User: The target is the Halobacterial output domain-containing protein from Halobacteria.

Target sequence: MTLHTTHRSSPVVPRIIELIAEADGVDPTSMTPPLADVVDPDALNELIEHGTDDADRTFEVRFSYRGYEVVVTDDGDVSLE

Starting minibinder: SNTIEAEVKVPAEEGEPDKGVSLQITISYNIENMSLEEFLRSSEEELEELKKIKREKGKSKRFRRFYRRVIKAVRLIIEQVKAQQ

Computed backbone of the complex, before any changes:
């Protein structure tokens, strides 16, 4: 059975926030500084969303936030180092 | 098989540091059975698409700066590959 009944592009910025909030054990709404102080969230989301249309190209965006090195790839994968 | 990987890192904006932020963009390409000429052509097309997104009305200054860094990374890769021919 192929299920795409709830398929949506998942914005990467909310996933970054959830991942770090979980890693730090804090409420996402209490995270300081806001992620927007570090990287433009609309630009990051749009780059990742549009970048996934090119199967032969990979973008990685790396930045420091709350003591983690956040790594985002153009396929939407998020990892903390 | 033939694989072309190109990686370029663009450091934080030169001369305009955002306080407390280190943004690094890494671009890599994995290309199988694609000629070097086809790689360059598709890269130029991607570059034009990125420029269109950057020029869209209503985008903030920070949005455009982010895309400028991405565009620079792609342009550097194209230049490096062309220099090898």
């Amino acid at each position: 059975m192929t299920l795409h009944t709830t398929h949506r592009s998942s914005p990467v910025v909310p996933r970054i926030i959830e991942l770090i909030a979980e890693a730090d054990g804090v409420d996402p709404t209490s995270m300081t500084p806001p992620l927007a102080d570090v990287v433009d969230p609309d630009a990051l989301n749009e780059l990742i969303e549009h970048g996934t249309d090119d199967a032969d190209r990979t973008f990685e965006v790396r930045f420091s936030y709350r003591g983690y090195e956040v790594v985002v790839t153009d396929d939407g994968d998020v990892s903390l180092e | 098989s033939n694989t072309i990987e190109a990686e370029v890192k663009v450091p934080a904006e030169e001369g305009e540091p955002d306080k407390g932020v280190s943004l690094q963009i890494t671009i890599s390409y994995n290309i199988e059975n694609m000629s070097l000429e086809e790689f360059l052509r598709s890269s130029e097309e991607e570059l034009e698409e990125l420029k269109k997104i950057k020029r869209e009305k209503g985008k903030s200054k920070r949005f455009r700066r982010f895309y400028r860094r991405v565009i620079k990374a792609v342009r550097l890769i194209i230049e490096q590959v062309k220099a090898q021919q």

Reply: All structures and effects discussed here are computational predictions, untested by experiment.

User: What do Gln24Tyr, Ser43Leu and Tyr67Thr do together? In the binder, Gln24 packs against target Arg62 and pairs with its backbone, Ser43 has no steady contact, and Tyr67 rests on target Ala43 and Leu47, hydrogen-bonding to the latter's backbone.

Reply: Predicted affinity is about the same, so the starting sequence remains the working design. Tyr24 keeps only the backbone pairing, Leu43 grazes target Arg57, and Thr67 loses steady contact. New packing elsewhere, including binder Ile25 on target Phe59, may offset the losses.

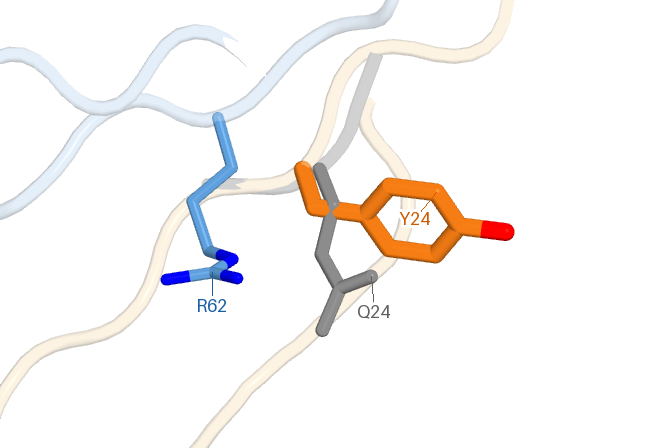
Gln24Tyr beside target Arg62, with the old side chain gray, the new one orange and target residues blue. In every panel, a dashed line is a polar contact in that particular model; the text counts only contacts that most of the models share.

User: What about Thr26Ile, Glu46Phe and Tyr67Phe? Binder Thr26 pairs with the backbone of target Glu60, Glu46 touches target Arg57 near Asp54, and Tyr67 lies on target Ala43 and Leu47.

Reply: Predicted affinity is higher, and this becomes the working design. Ile26 keeps the pairing and adds packing on target Glu60, Phe46 lies against target Arg57, and Phe67 covers target Ala43, Glu46 and Leu47. Added nonpolar contact and relief of charge repulsion with target Asp54 could both help, but no single substitution can be credited.

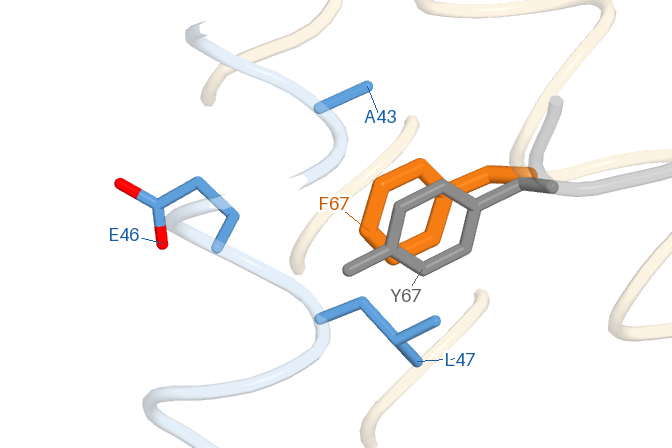
Tyr67Phe with target Ala43, Glu46 and Leu47.

User: Binder Phe66 also sits on target Ala43 and Leu47. How does Phe66Val fare?

Reply: It lowers predicted affinity and is dropped. Val66 makes no steady contact, and the salt bridge from binder Lys57 to target Glu46 disappears. Valine is probably too short to reach the target helix.

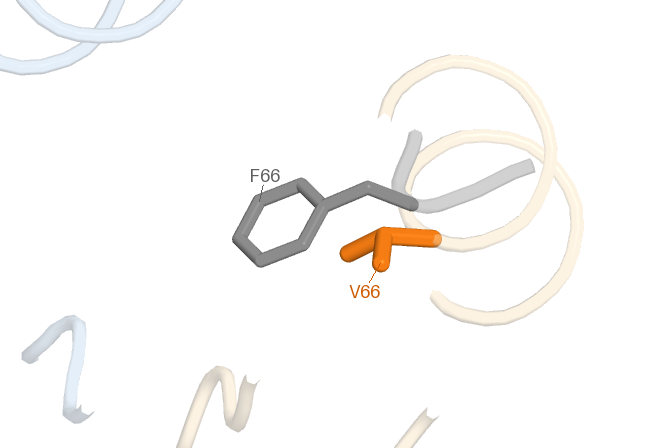
Phe66Val, with no target residue close enough to draw.

User: And Val10Ser, at a binder loop position with no steady target contact?

Reply: The variant has higher predicted affinity, so Ser10 joins the working design. Serine makes no steady contact either, leaving the gain unexplained by the interface.

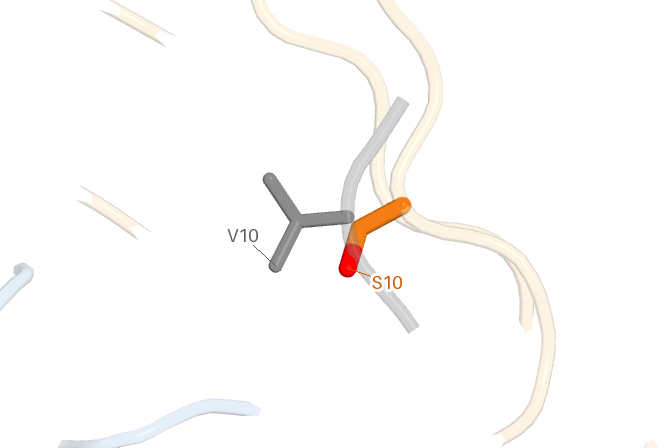
Val10Ser, with no target residue within drawing range.

User: Binder Ser42 hydrogen-bonds to target Asp54. What happens with Ser42Asn?

Reply: Predicted affinity hardly moves, and serine stays. Asn42 bonds to both Asp54 and Arg57 of the target, while binder Ile27 loses its packing on that arginine. The two effects may cancel.

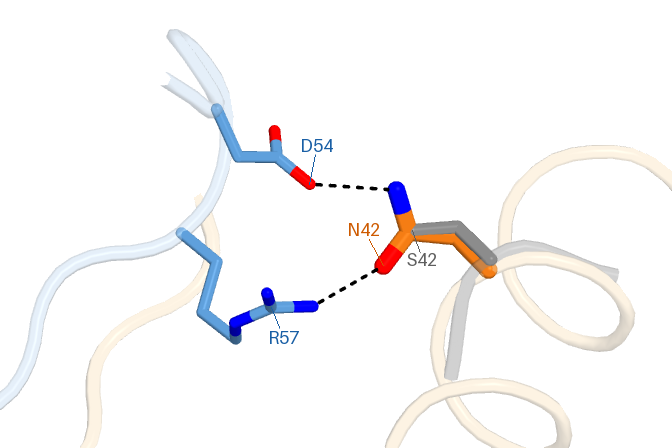
Ser42Asn with target Asp54 and Arg57.

User: How about Ile25Gly, Ser28Asp and Tyr29Gln on the binder's second strand? Ile25 brushes target Glu60, Ser28 pairs with the backbone of target Thr58, and Tyr29 leans on target Arg57.

Reply: Predicted affinity is far lower, and the variant is discarded. The binder cannot be placed reliably, so new contacts are unknown. Glycine and aspartate both tend to destabilize strands and might disrupt pairing with the target, though their effects cannot be separated from that of Gln29.

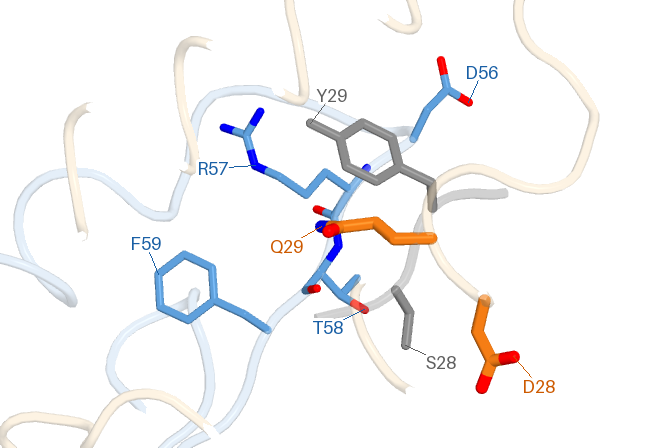
Ser28Asp and Tyr29Gln with target Asp56, Arg57, Thr58 and Phe59.

User: Binder Phe63 lies across target Asp42, Ala43 and Glu46. What does Phe63Ile do?

Reply: It brings a large drop in predicted affinity, so phenylalanine stays. Ile63 packs on target Asp40 instead. Binder Lys57 also loses its salt bridge, and binder Arg62 its hydrogen bond to the backbone of target Ala36. A flat ring seems to fit this helix surface better than a branched side chain.

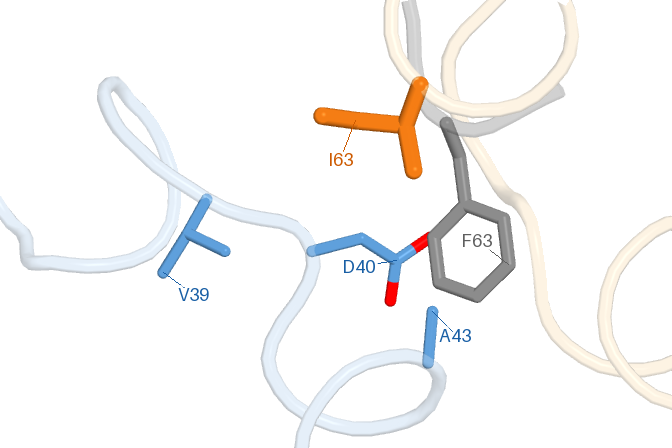
Phe63Ile with target Val39, Asp40 and Ala43.

User: Binder Ile53 rests against target His50. What about Ile53Leu?

Reply: There is no appreciable change in predicted affinity, and it is not adopted. Leu53 touches the same histidine, suggesting that branching matters little between these equally sized side chains.

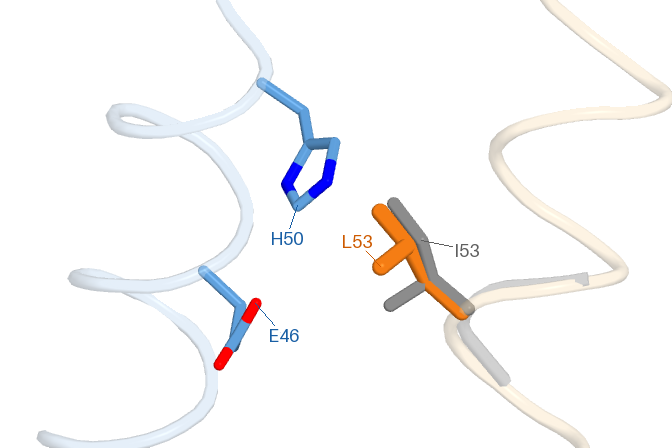
Ile53Leu with target Glu46 and His50.

User: And Arg62Lys? The binder's arginine packs on target Asp40 and hydrogen-bonds to the backbone of target Ala36.

Reply: Predicted affinity holds steady, and the working design keeps arginine. Lys62 preserves both contacts, probably because it too offers a long chain ending in a positively charged hydrogen-bond donor.

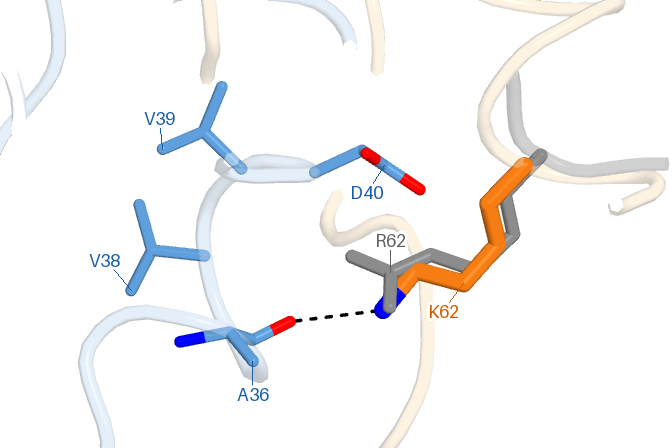
Arg62Lys with target Ala36, Val38, Val39 and Asp40.

User: Returning to binder Phe63, which spans target Asp42, Ala43 and Glu46, how does Phe63Val do?

Reply: Predicted affinity is lower, so it is set aside. Val63 reaches only target Ala43, again suggesting that the ring's broad coverage matters. Size alone cannot explain the pattern, since the larger isoleucine fares worse.

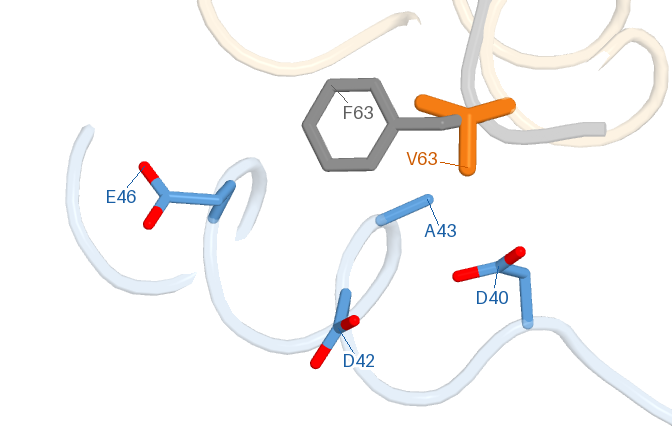
Phe63Val with target Asp40, Asp42, Ala43 and Glu46.

User: Binder Ser22 only skims target Arg62, Phe63 and Ser64. What comes of Ser22Thr?

Reply: Predicted affinity is essentially unchanged, and serine is retained. Thr22 skims the same residues, so its extra methyl group apparently finds little to pack against.

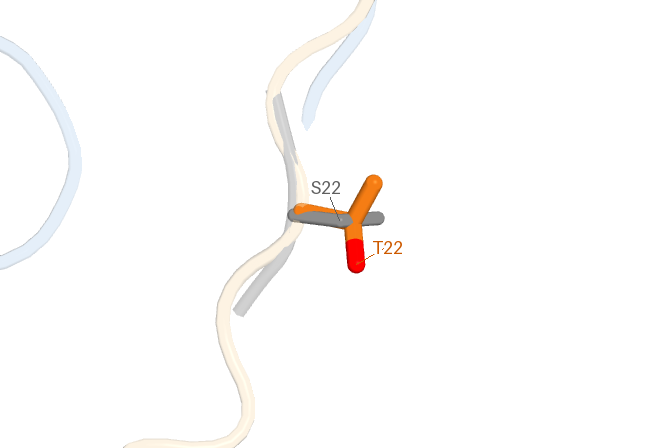
Ser22Thr, with no target residue near enough to show.

User: What about Leu23Ala, Ser42Ala and Val70Lys? Binder Leu23 nestles against target Val39, Val61 and Phe63, Ser42 bonds to target Asp54, and Val70 touches target Leu47.

Reply: Together they give much lower predicted affinity, and none is kept. No dependable binding arrangement emerges. Shrinking a hydrophobic anchor, removing a hydroxyl and placing a charge beside a leucine could each contribute, but their shares are unknown.

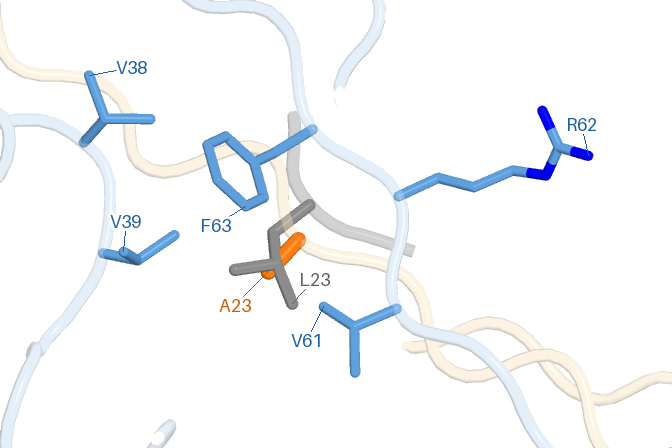
Leu23Ala with target Val38, Val39, Val61, Arg62 and Phe63.

User: Binder Phe46 now packs on target Arg57 and Phe59. What happens with Phe46Ile?

Reply: Predicted affinity falls, so Phe46 remains. Ile46 holds on to target Arg57 but loses Phe59. An aromatic ring probably bridges the two better, since it can pack against both an arginine and another ring.

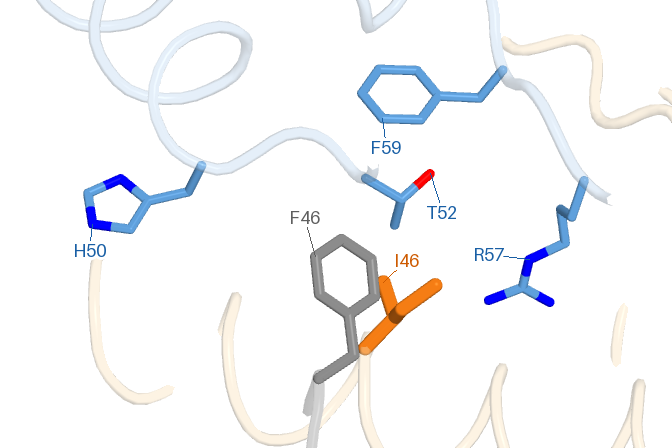
Phe46Ile with target His50, Thr52, Arg57 and Phe59.

User: How do Ile25Val, Ile27Leu and Glu49Phe fare? Binder Ile25 grazes target Glu60, Ile27 packs on target Arg57 and Phe59, and Glu49 lies against target His50.

Reply: This variant is far lower in predicted affinity and is dropped. Val25 makes only glancing contacts, Leu27 keeps just target Phe59, and Phe49 spreads over target Leu47, His50 and Gly51. Binder Leu23 loses target Val61, and binder Phe67 loses target Glu46. The new ring or the reshaped strand may disturb neighboring packing, but the cause is not isolated.

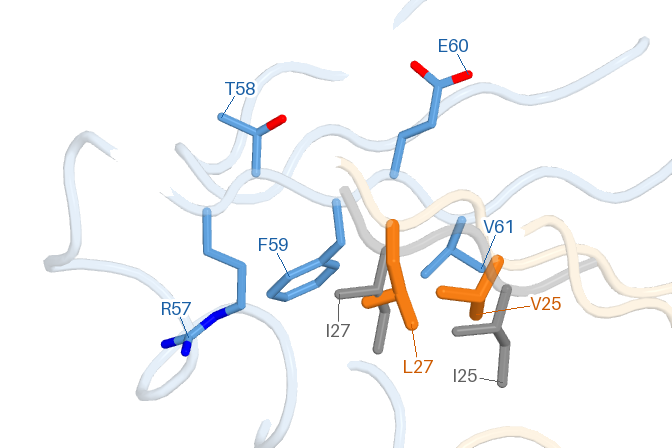
Ile27Leu and Ile25Val with target Arg57, Thr58, Phe59, Glu60 and Val61.

User: And Phe46Trp, where the binder's ring meets target Arg57 and Phe59?

Reply: Predicted affinity stays about level, leaving the working design as it is. Trp46 retains both contacts and adds a hydrogen bond to the backbone of target His50, with no evident benefit. Alongside the isoleucine result, this suggests that an aromatic face is what counts.

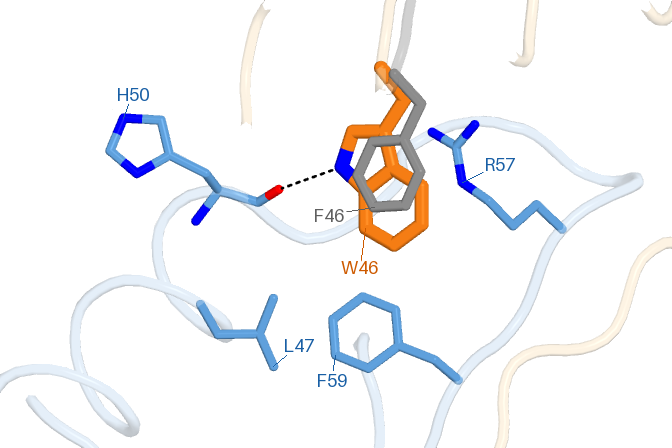
Phe46Trp with target Leu47, His50, Arg57 and Phe59.

User: What does Ile53Ala do to the binder position that rests on target His50?

Reply: Predicted affinity rises, and Ala53 enters the working design. Alanine packs on target Glu46 instead, and binder Ile25 gains contact with target Val61, although binder Ile27, Ser42 and Val70 each lose a contact. Since leucine makes no difference, reduced bulk may let the surfaces settle together better. Alanine's strong preference for helices could also help.

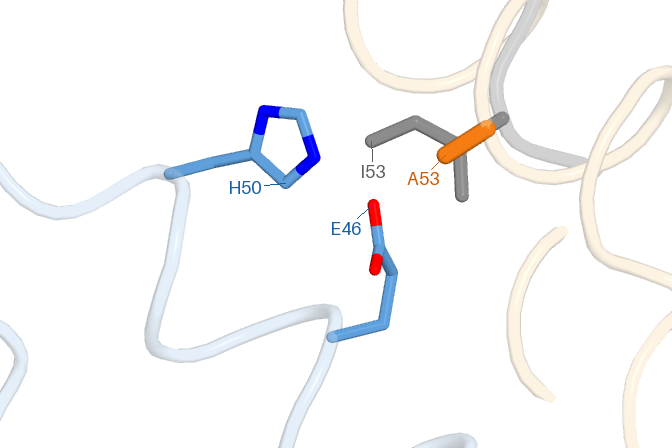
Ile53Ala with target Glu46 and His50.

User: What about Leu23Lys, Ile26Val and Phe63Ile? Binder Leu23 packs on target Val39 and Val61, and Ile26 pairs with and packs on target Glu60. Phe63 covers target Asp42, Ala43 and Glu46, with a backbone hydrogen bond to target Asp40.

Reply: Predicted affinity drops sharply, and none of these is carried forward. The binder shifts and its strand slips register: Val26 pairs with target Arg62, and Ser28 with target Glu60. Lys23 moves onto target Val38, while Ile63 touches the same helix residues as the ring it replaces. Phe63Ile is costly alone, and a charge at the hydrophobic position 23 may also encourage the slip.

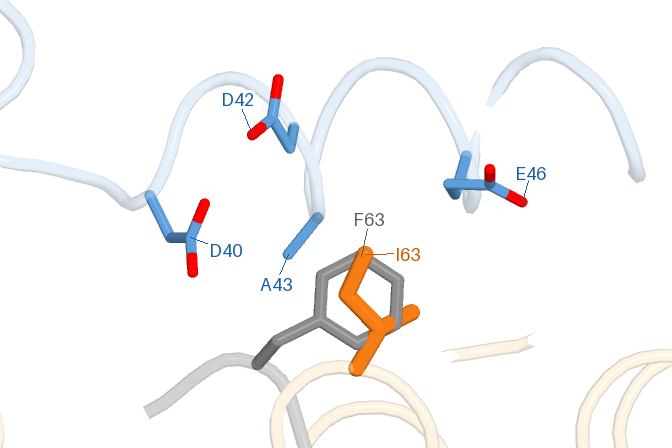
Phe63Ile with target Asp40, Asp42, Ala43 and Glu46.

User: Binder Ile25 now packs on target Leu47 and Val61. How does Ile25Val do alone?

Reply: Predicted affinity is much the same, so isoleucine stays. Val25 keeps target Val61 but loses Leu47, a contact that appears dispensable. This hints that the earlier loss involving Ile25Val owes more to Ile27Leu or Glu49Phe, although the working design has since changed.

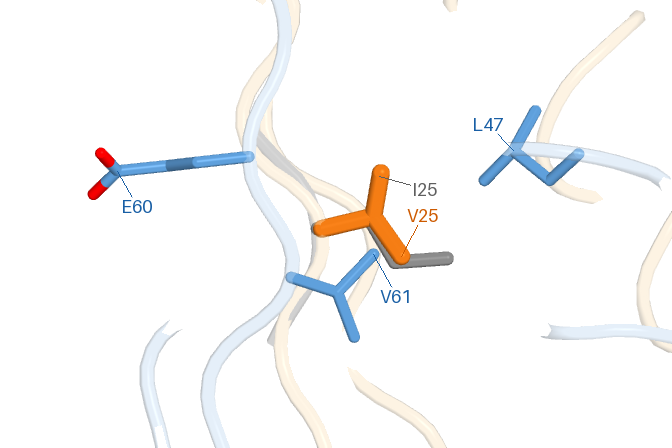
Ile25Val with target Leu47, Glu60 and Val61.

User: Which design comes out best overall?

Reply: It is the working design carrying Val10Ser, Thr26Ile, Glu46Phe, Ile53Ala and Tyr67Phe. Its predicted affinity is far higher than that of the starting design, and its interface is modelled with confidence.

Final sequence: SNTIEAEVKSPAEEGEPDKGVSLQIIISYNIENMSLEEFLRSSEEFLEELKKAKREKGKSKRFRRFFRRVIKAVRLIIEQVKAQQ

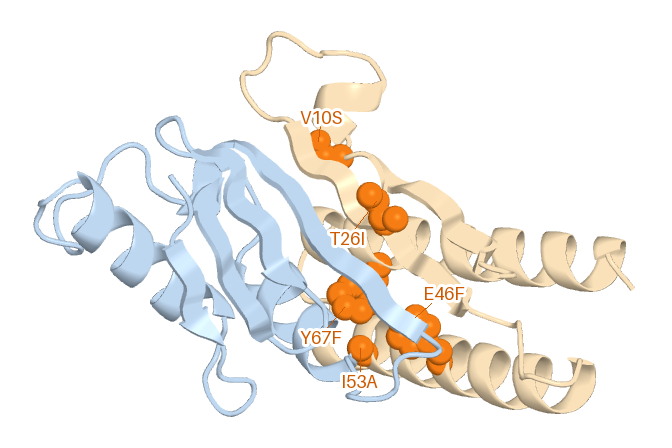
The whole final complex, with the target pale blue, the binder pale orange and side chains that differ from the start as orange spheres.

User: What does this target want from a binder?

Reply: The predictions favor a paired strand flanked by aromatic packing. Binder positions 24, 26, 28 and 30 form backbone hydrogen bonds with target Arg62, Glu60, Thr58 and Asp56, respectively. Between them, hydrophobic Leu23, Ile25 and Ile27 cover target Val39, Leu47, Phe59 and Val61.

Single substitutions give the clearest support for rings. Phenylalanine is favored at binder positions 63 and 66, against the target helix around Ala43, and phenylalanine or tryptophan at 46, against target Arg57 and Phe59. Binder Phe67 and Ile26 add packing, but their support comes only from a combined variant. Binder position 53 favors small alanine, position 62 accepts arginine or lysine, and Lys57 supplies a salt bridge to target Glu46. Serine is preferred over valine at binder position 10, for reasons the contacts do not reveal.

The predictions argue against the branched aliphatic replacements tried at binder positions 46, 63 and 66. Less certainly, because the evidence comes from combinations, they discourage strand-weakening residues, shrinking Leu23 and placing charges against the target's hydrophobic patch. Extra hydrogen bonds from binder positions 42 and 46 bring no clear predicted gain.